The target is the probable GTP-binding protein EngB from Mycoplasma pneumoniae: MEARFLKSASDLESCPQDSVKEVCFMGRSNVGKSSLINAFFQKKLAKTSATPGRTQLLNFFEYNRKRFVDLPGYGFAKLSKVQKEAITNLLTQFLNFRQNLTGVVLVIDSGVVTVQDQEVVKTILQTGLNFLVIANKFDKLNQSERFHTQNKLAHFLKVNPNKCLFVSAKTGYNLQVMHKQIFELFKADGQAI

The starting binder is a 125-residue nanobody: EVQLVESGGGLVEAGGSLRLSCVASGLTSSTGALAWFRQVPGQEREFVSHINLVRGKTYYADSVKGRFTISRDNAKNAMYLQMNELKPDDTAVYYCAAAGKTSPSIPPRIVYDFWGQGTQVTVSS

Backbone model:
């Protein structure tokens, strides 16, 4: 079933008011989250932007009878303090209190893993939500950098290594595995291992 | 209006157990989380444990994990903290707290807006 846009929302109250289960996409600005989402949907629905996150829009999509939510990017340096706080507040409220949410895809840059990424992982772990860390832009690393990040990422984020997957939205590396694992996030009992 | 009343504190010898209770009135479907904090005089409040009411999940500070258990009785509008293997370092005033689903949230933390008056726990060596 082809992916399609459903609606935008600016807060939890304006999100769809039903019981449809959701998986969301999170990540810092500039990790290639929109490009990865478009590769996952096999359709250009998520907009790429040089200036993301000035609005706090949650974008809802349907794909293969499942609902997906693209969250605003965090950590964009050019935002005001107020704008940064509004985005992080919305993200934290969504992760903790969006009843429909059952899984999280955290998109990071495989070459640039930050303290903000660690803070988001900690938030996810505290919620108990199912999750997958997608380390994007693997194609931009040389052989030494690939070896280093593959051995250190899970330790730095303090997660089980089987929660991490290295991909490239640009080259298509590992995207079929990613596609399967994202849909597995809707499964309640088989993924906690 | 949310109101929180703690009870069950007291004096206990090291290695002993206590069970704290928090009776919460005025909770609604808009309440997102319940928590326990503790405070030693002259120090900032320290997170102990929470229940995320939306996720049905509990979370513990590392200092109490494995020794403390948070639980809830929805019929009684009560939250409990079972404290086992108590240490002198657990001596503090324990507070019950609540957050709404729209309360400010600052990663990695939920910000709590409603607080009880506290109950003293004293662990003697």
């Amino acid at each position: 079933m082809e992916a399609r846009f459903l609606k935008s929302a600016s807060d939890l109250e304006s999100c769809p008011q039903d019981s449809v289960k959701e998986v969301c996409f999170m990540g810092r600005s500039n990790v290639g989250k929109s490009s990865l989402i478009n590769a996952f949907f096999q359709k250009k629905l998520a907009k790429t932007s040089a200036t993301p996150g000035r609005t706090q829009l949650l974008n809802f999509f349907e794909y293969n009878r499942k609902r997906f939510v693209d969250l605003p990017g965090y950590g964009f340096a050019k935002l005001s303090k107020v704008q940064k706080e509004a985005i992080t507040n919305l993200l934290t409220q969504f992760l903790n209190f969006r009843q429909n949410l059952t899984g999280v895809v955290l998109v990071i840059d495989s070459g640039v893993v930050t303290v903000q990424d660690q803070e988001v992982v900690k938030t996810i772990l505290q919620t108990g939500l199912n999750f997958l860390v997608i380390a994007n832009k693997f194609d931009k690393l040389n052989q030494s950098e690939r070896f280093h990040t593959q051995n250190k990422l899970a330790h730095f984020l303090k997660v089980n290594p089987n929660k991490c997957l290295f991909v490239s939205a640009k080259t298509g590396y590992n995207l079929q595995v990613m596609h399967k694992q994202i849909f597995e996030l809707f499964k309640a009992d088989g993924q906690a291992i | 209006e949310v109101q929180l009343v703690e009870s069950g504190g007291g004096l206990v010898e090291a290695g002993g157990s206590l069970r704290l209770s928090c009776v919460a009135s005025g909770l609604t479907s808009s309440t997102g989380a319940l928590a326990w904090f503790r405070q030693v005089p002259g120090q900032e409040r320290e997170f102990v444990s929470h229940i995320n009411l939306v996720r049905g999940k509990t979370y513990y500070a590392d200092s109490v994990k494995g020794r403390f258990t948070i639980s809830r009785d929805n019929a009684k509008n009560a939250m409990y903290l079972q404290m086992n293997e108590l240490k002198p370092d657990d001596t503090a005033v324990y507070y019950c707290a609540a957050a709404g689903k729209t309360s400010p949230s600052i990663p990695p933390r939920i910000v709590y807006d409603f607080w009880g008056q506290g109950t003293q726990v004293t662990v003697s060596s």

The nanobody's CDR loops meet a helical stretch of the target from Asn89 to Phe97, the loop after it, and a patch around Gln126. Numbering is sequential along each chain, not by an antibody scheme. All structures and binding outcomes here are computed, not measured. Each variant is compared with the baseline, the best design so far.

## V54N in CDR2

Q: Would you keep the V54N variant or drop it?

A: Drop it; predicted binding suffers badly. Binder Val54 rests against target Phe97 and Gln99, whereas the asparagine variant yields no reliable placement on the target. A polar amide is probably a poor substitute for valine's nonpolar surface beside an aromatic ring.

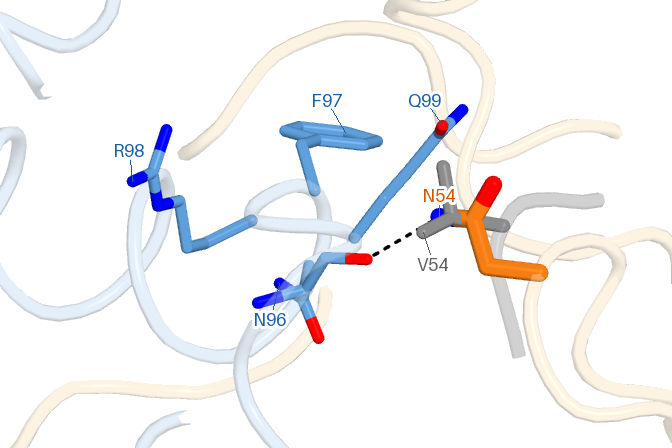
V54N beside target Asn96, Phe97, Arg98 and Gln99, with the old side chain gray, the new one orange and target residues blue. Each close-up shows one of several predicted models, with close polar atoms joined by dashes; a bond that most other predictions lack is treated as absent in the text.

## T102S in CDR3

Q: Should T102S be considered a gain-of-binding variant?

A: Yes, it gains predicted binding and becomes the baseline. Either residue hydrogen-bonds to target Gln93 through its own backbone, so the contacts do not explain the gain. Shedding threonine's methyl branch may let the loop settle more easily.

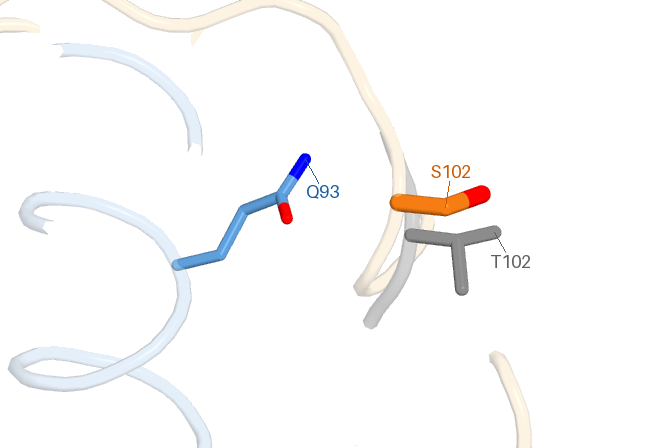
T102S beside target Gln93.

## S103E in CDR3

Q: Could S103E boost the binder's affinity?

A: No, it is predicted to reduce binding sharply. The backbone of binder Ser103 bonds to target Gln93, but glutamate finds no lasting partner and the binder shifts. Binder Asn52 loses a hydrogen bond to target Asn96, while binder Arg55 trades bonds to the target backbone at Phe94 and Leu101 for contact with Asn96. The longer, charged side chain seems to unsettle even the neighboring loop.

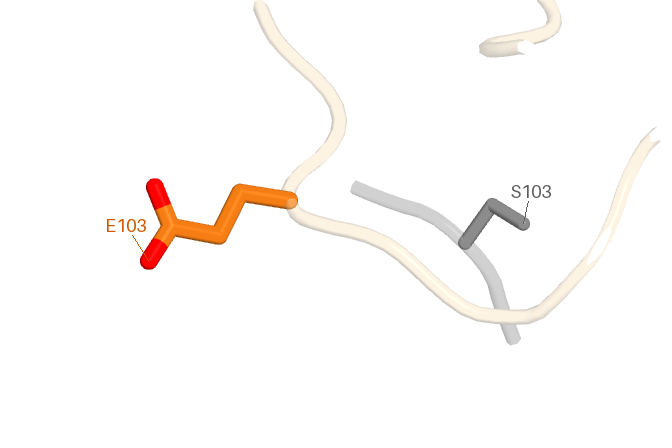
S103E, with the old binder laid onto the new pose and no target residue near enough to draw.

## S102N/S105R in CDR3

Q: Weaker or stronger: the binder with S102N/S105R?

A: Weaker, by prediction. Binder Asn102 keeps the backbone bond to target Gln93. Binder Ser105 bonds to target Asn89 and lies against Thr92, but its arginine replacement only grazes Thr92 and Asn96. Binder Tyr59 also loses touch with target Gln126. Arginine's bulk is a plausible cause, though neither swap is tested alone.

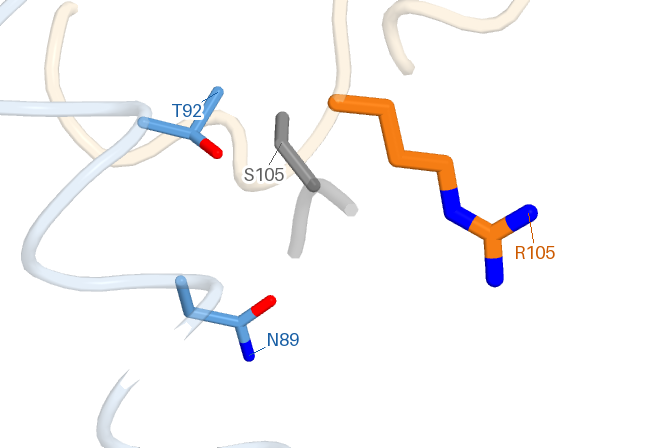
S105R beside target Asn89 and Thr92.

## N52D in CDR2

Q: Is binding preserved in the N52D variant?

A: No, predicted binding is greatly reduced, and no convincing complex emerges. Binder Asn52 hydrogen-bonds to both the backbone and side chain of target Asn96. Aspartate has a similar shape, but its charged side chain cannot donate a hydrogen bond, which may spoil that pairing.

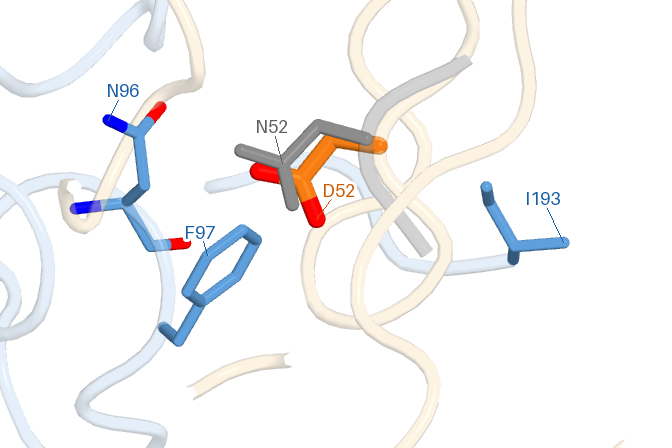
N52D laid onto the earlier design's pose, with target Asn96, Phe97 and Ile193.

## G56D in CDR2

Q: Would you keep G56D or drop it?

A: Either way; predicted binding hardly shifts, so the baseline stays. Neither glycine nor aspartate holds a steady contact with the target, which probably explains the tolerance. Binder Pro107 loses contact with target Thr92 at no evident cost.

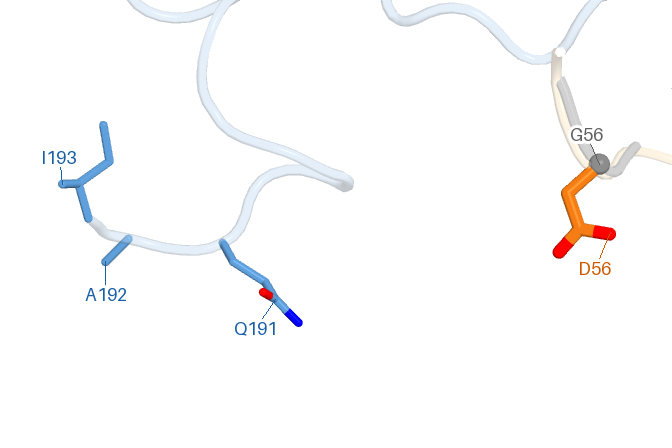
G56D with target Gln191, Ala192 and Ile193.

## A33M/P108F in CDR1 and CDR3

Q: Does A33M/P108F count as a gain-of-binding variant?

A: Yes, modelled binding improves, and both swaps join the baseline. Binder Met33 leans on target Phe97, as alanine does. Binder Pro108 touches target Lys122, whereas phenylalanine nestles among target Tyr74, Thr88, Leu91 and Val120, its backbone bonding to Thr92 and Thr123. Binder Ser105 adds a bond to target Asn89, and binder Ile110 reaches target Thr92. Covering that largely nonpolar patch plausibly helps, but the credit cannot be divided between the swaps.

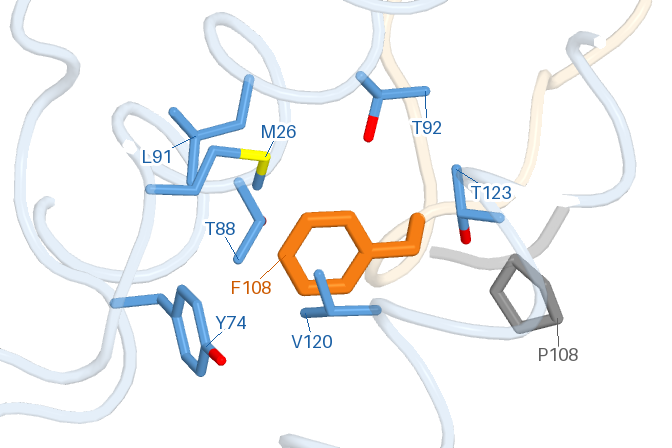
P108F among target Met26, Tyr74, Thr88, Leu91, Thr92, Val120 and Thr123.

## A99T in CDR3

Q: Could A99T boost binding?

A: No, it is expected to reduce it. Neither residue steadily touches the target, yet binder Lys101 leaves target Phe97, and binder Ser102 and Ser105 lose their backbone bonds to target Gln93 and Asn89, respectively. The larger, branched side chain may distort CDR3 from its base.

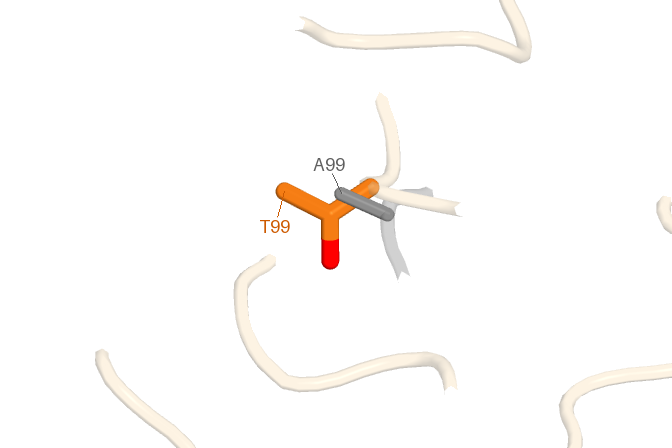
A99T, with no target residue near enough to draw.

## R55T/I110Y in CDR2 and CDR3

Q: Is the binder weaker or stronger with R55T/I110Y?

A: Much weaker, in the prediction. Binder Arg55 hydrogen-bonds to the target backbone at Leu95, Arg98 and Leu101 and lies against Thr127 and Leu129; threonine merely brushes target Asn96. Binder Tyr110 retains isoleucine's contacts with target Thr92 and Phe97, while binder Ser102 loses its bond to target Gln93. Losing arginine's reach and hydrogen-bond donors looks the likelier cause, although tyrosine may contribute.

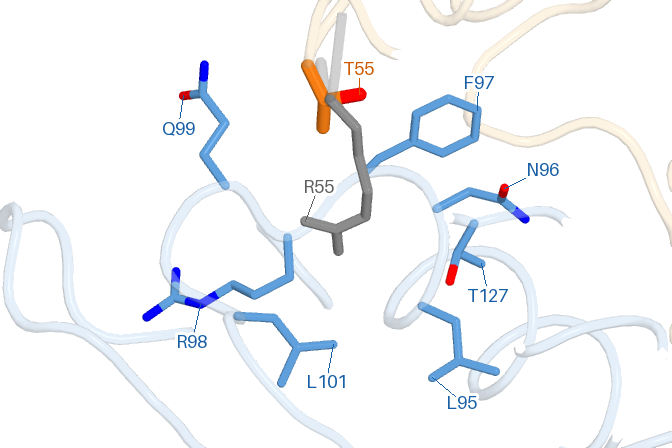
R55T with target Leu95 through Gln99, Leu101 and Thr127.

## N52L in CDR2

Q: Does the N52L variant preserve binding?

A: No, computed binding is reduced. Leucine sits against target Asn96, Phe97 and Thr127 but cannot make asparagine's bond to the Asn96 backbone. Binder Arg55 also loses its bond to target Leu101. Together with N52D, this suggests that the position needs a hydrogen-bond donor more than extra packing.

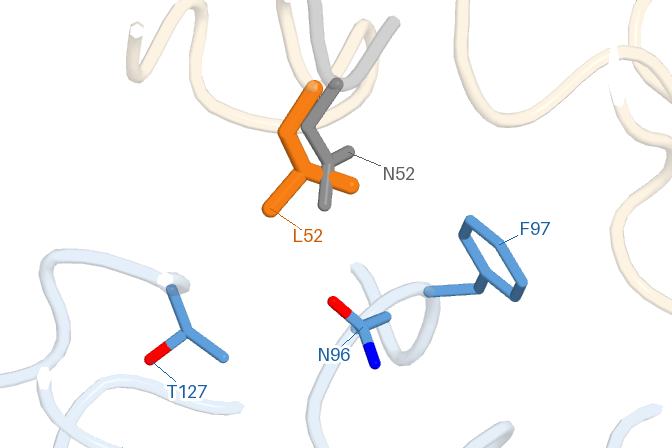
N52L beside target Asn96, Phe97 and Thr127.

## S105N in CDR3

Q: Is S105N one to keep or to drop?

A: Either would do; predicted binding is about the same, and serine stays. Asparagine reproduces the backbone and side-chain bonds to target Asn89 and the contact with Thr92, although binder Ile110 slips off that threonine. Another small polar residue apparently serves as well here.

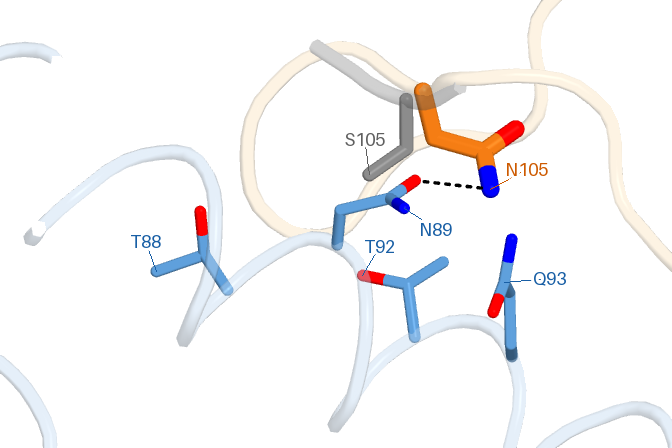
S105N with target Thr88, Asn89, Thr92 and Gln93.

## K101P/S103Y in CDR3

Q: Should K101P/S103Y be considered a gain-of-binding variant?

A: No, it loses predicted binding. Proline gives up binder Lys101's contact with target Phe97. Tyrosine only skims target Asn89 and Gln93, without the backbone bond of binder Ser103. Binder Ser102 also lets go of target Gln93, and binder Phe108 of target Tyr74. Proline's rigidity, tyrosine's bulk or both may bend the loop out of register.

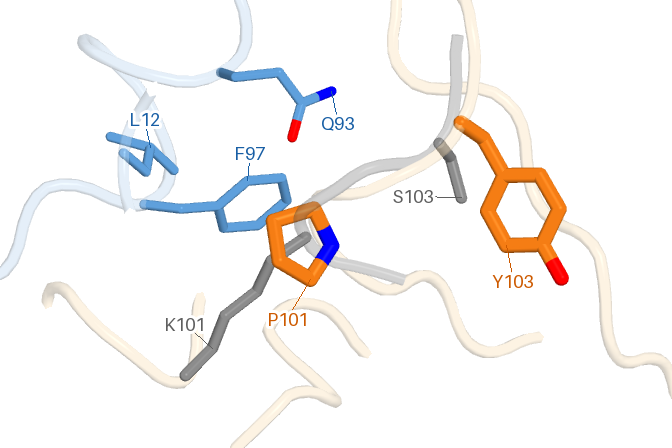
K101P/S103Y with target Leu12, Gln93 and Phe97.

## S102G in CDR3

Q: Could S102G raise affinity for the target?

A: No, binding is expected to stay level, and the baseline keeps serine. The bond to target Gln93 comes from the binder's backbone and survives with glycine, suggesting that the serine hydroxyl adds little.

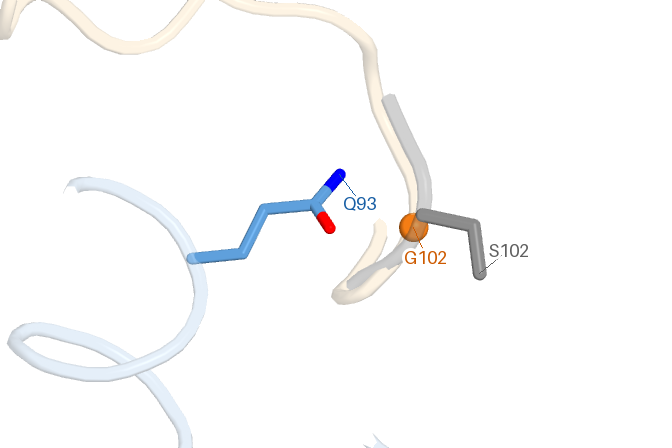
S102G beside target Gln93.

## I110V in CDR3

Q: Weaker or stronger: the binder with I110V?

A: Neither, as modelled, so isoleucine remains. The shorter valine still meets target Phe97 but no longer reaches Thr92, and binder Arg109 comes near the similarly positive target Lys122. The retained contact with the ring may be the one that matters more.

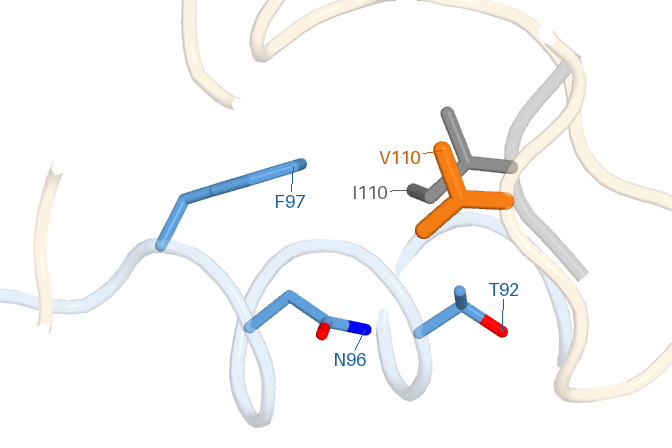
I110V with target Thr92, Asn96 and Phe97.

## P107S in CDR3

Q: Is binding preserved in the P107S variant?

A: Preserved and improved, by prediction, making this the baseline. Proline lightly touches target Thr88, and serine only brushes Thr88 and Glu119. The gains lie elsewhere: binder His50 meets target Gln126 and bonds to its backbone, and binder Ser105 bonds to the backbone of target Thr88. Removing proline's constraint may let the binder seat itself better.

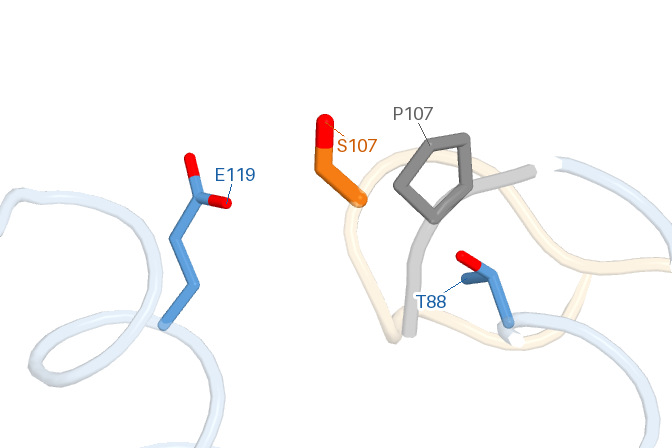
P107S beside target Thr88 and Glu119.

## F108L in CDR3

Q: Would you keep the F108L variant or drop it?

A: Either way; computed binding barely moves, and phenylalanine stays. Leucine loses target Tyr74 and Leu91 and picks up Glu119, while retaining Thr88, Val120 and its backbone bond to Thr123. An aromatic ring therefore seems optional here.

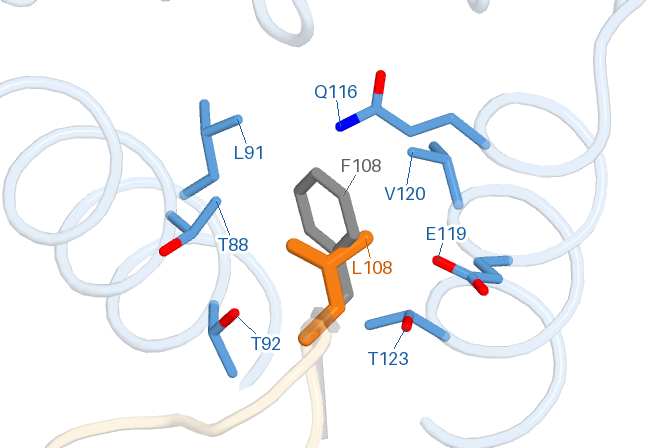
F108L among target Thr88, Leu91, Thr92, Gln116, Glu119, Val120 and Thr123.

## The resulting design

The best design carries A33M/T102S/P107S/P108F and is predicted to bind far better than the start, with a confidently modelled interface.

Its sequence is: EVQLVESGGGLVEAGGSLRLSCVASGLTSSTGMLAWFRQVPGQEREFVSHINLVRGKTYYADSVKGRFTISRDNAKNAMYLQMNELKPDDTAVYYCAAAGKSSPSISFRIVYDFWGQGTQVTVSS

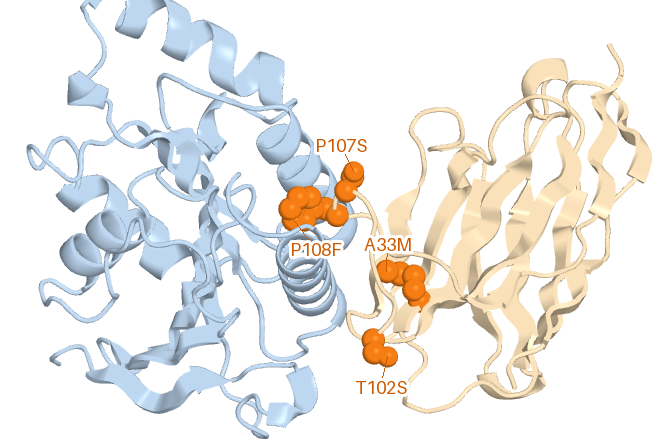
The whole final complex, with the target pale blue, the binder pale orange and side chains that differ from the start as orange spheres.

## What EngB wants from a binder

In CDR2, the predictions favor hydrogen-bond donors aimed at the target's backbone: binder Asn52 for target Asn96, and the long binder Arg55 for target Leu95, Arg98 and Leu101. Around target Phe97 they favor nonpolar surface, supplied by binder Met33, Val54, Ile110 (or valine) and probably the hydrocarbon stem of Lys101.

In CDR3, they favor small residues whose backbones can bond to the target helix at Asn89 and Gln93: serine or glycine at binder position 102, serine at 103, and serine or asparagine at 105. Serine does better than proline at 107, and either phenylalanine or leucine at 108 suits the patch around target Thr88 and Val120.

On the binder, the predictions argue against aspartate or leucine at 52, asparagine at 54, glutamate at 103 and threonine at 99, even though that last position makes no steady target contact. S102N/S105R, R55T/I110Y and K101P/S103Y are disfavored as pairs, with each swap's share unresolved.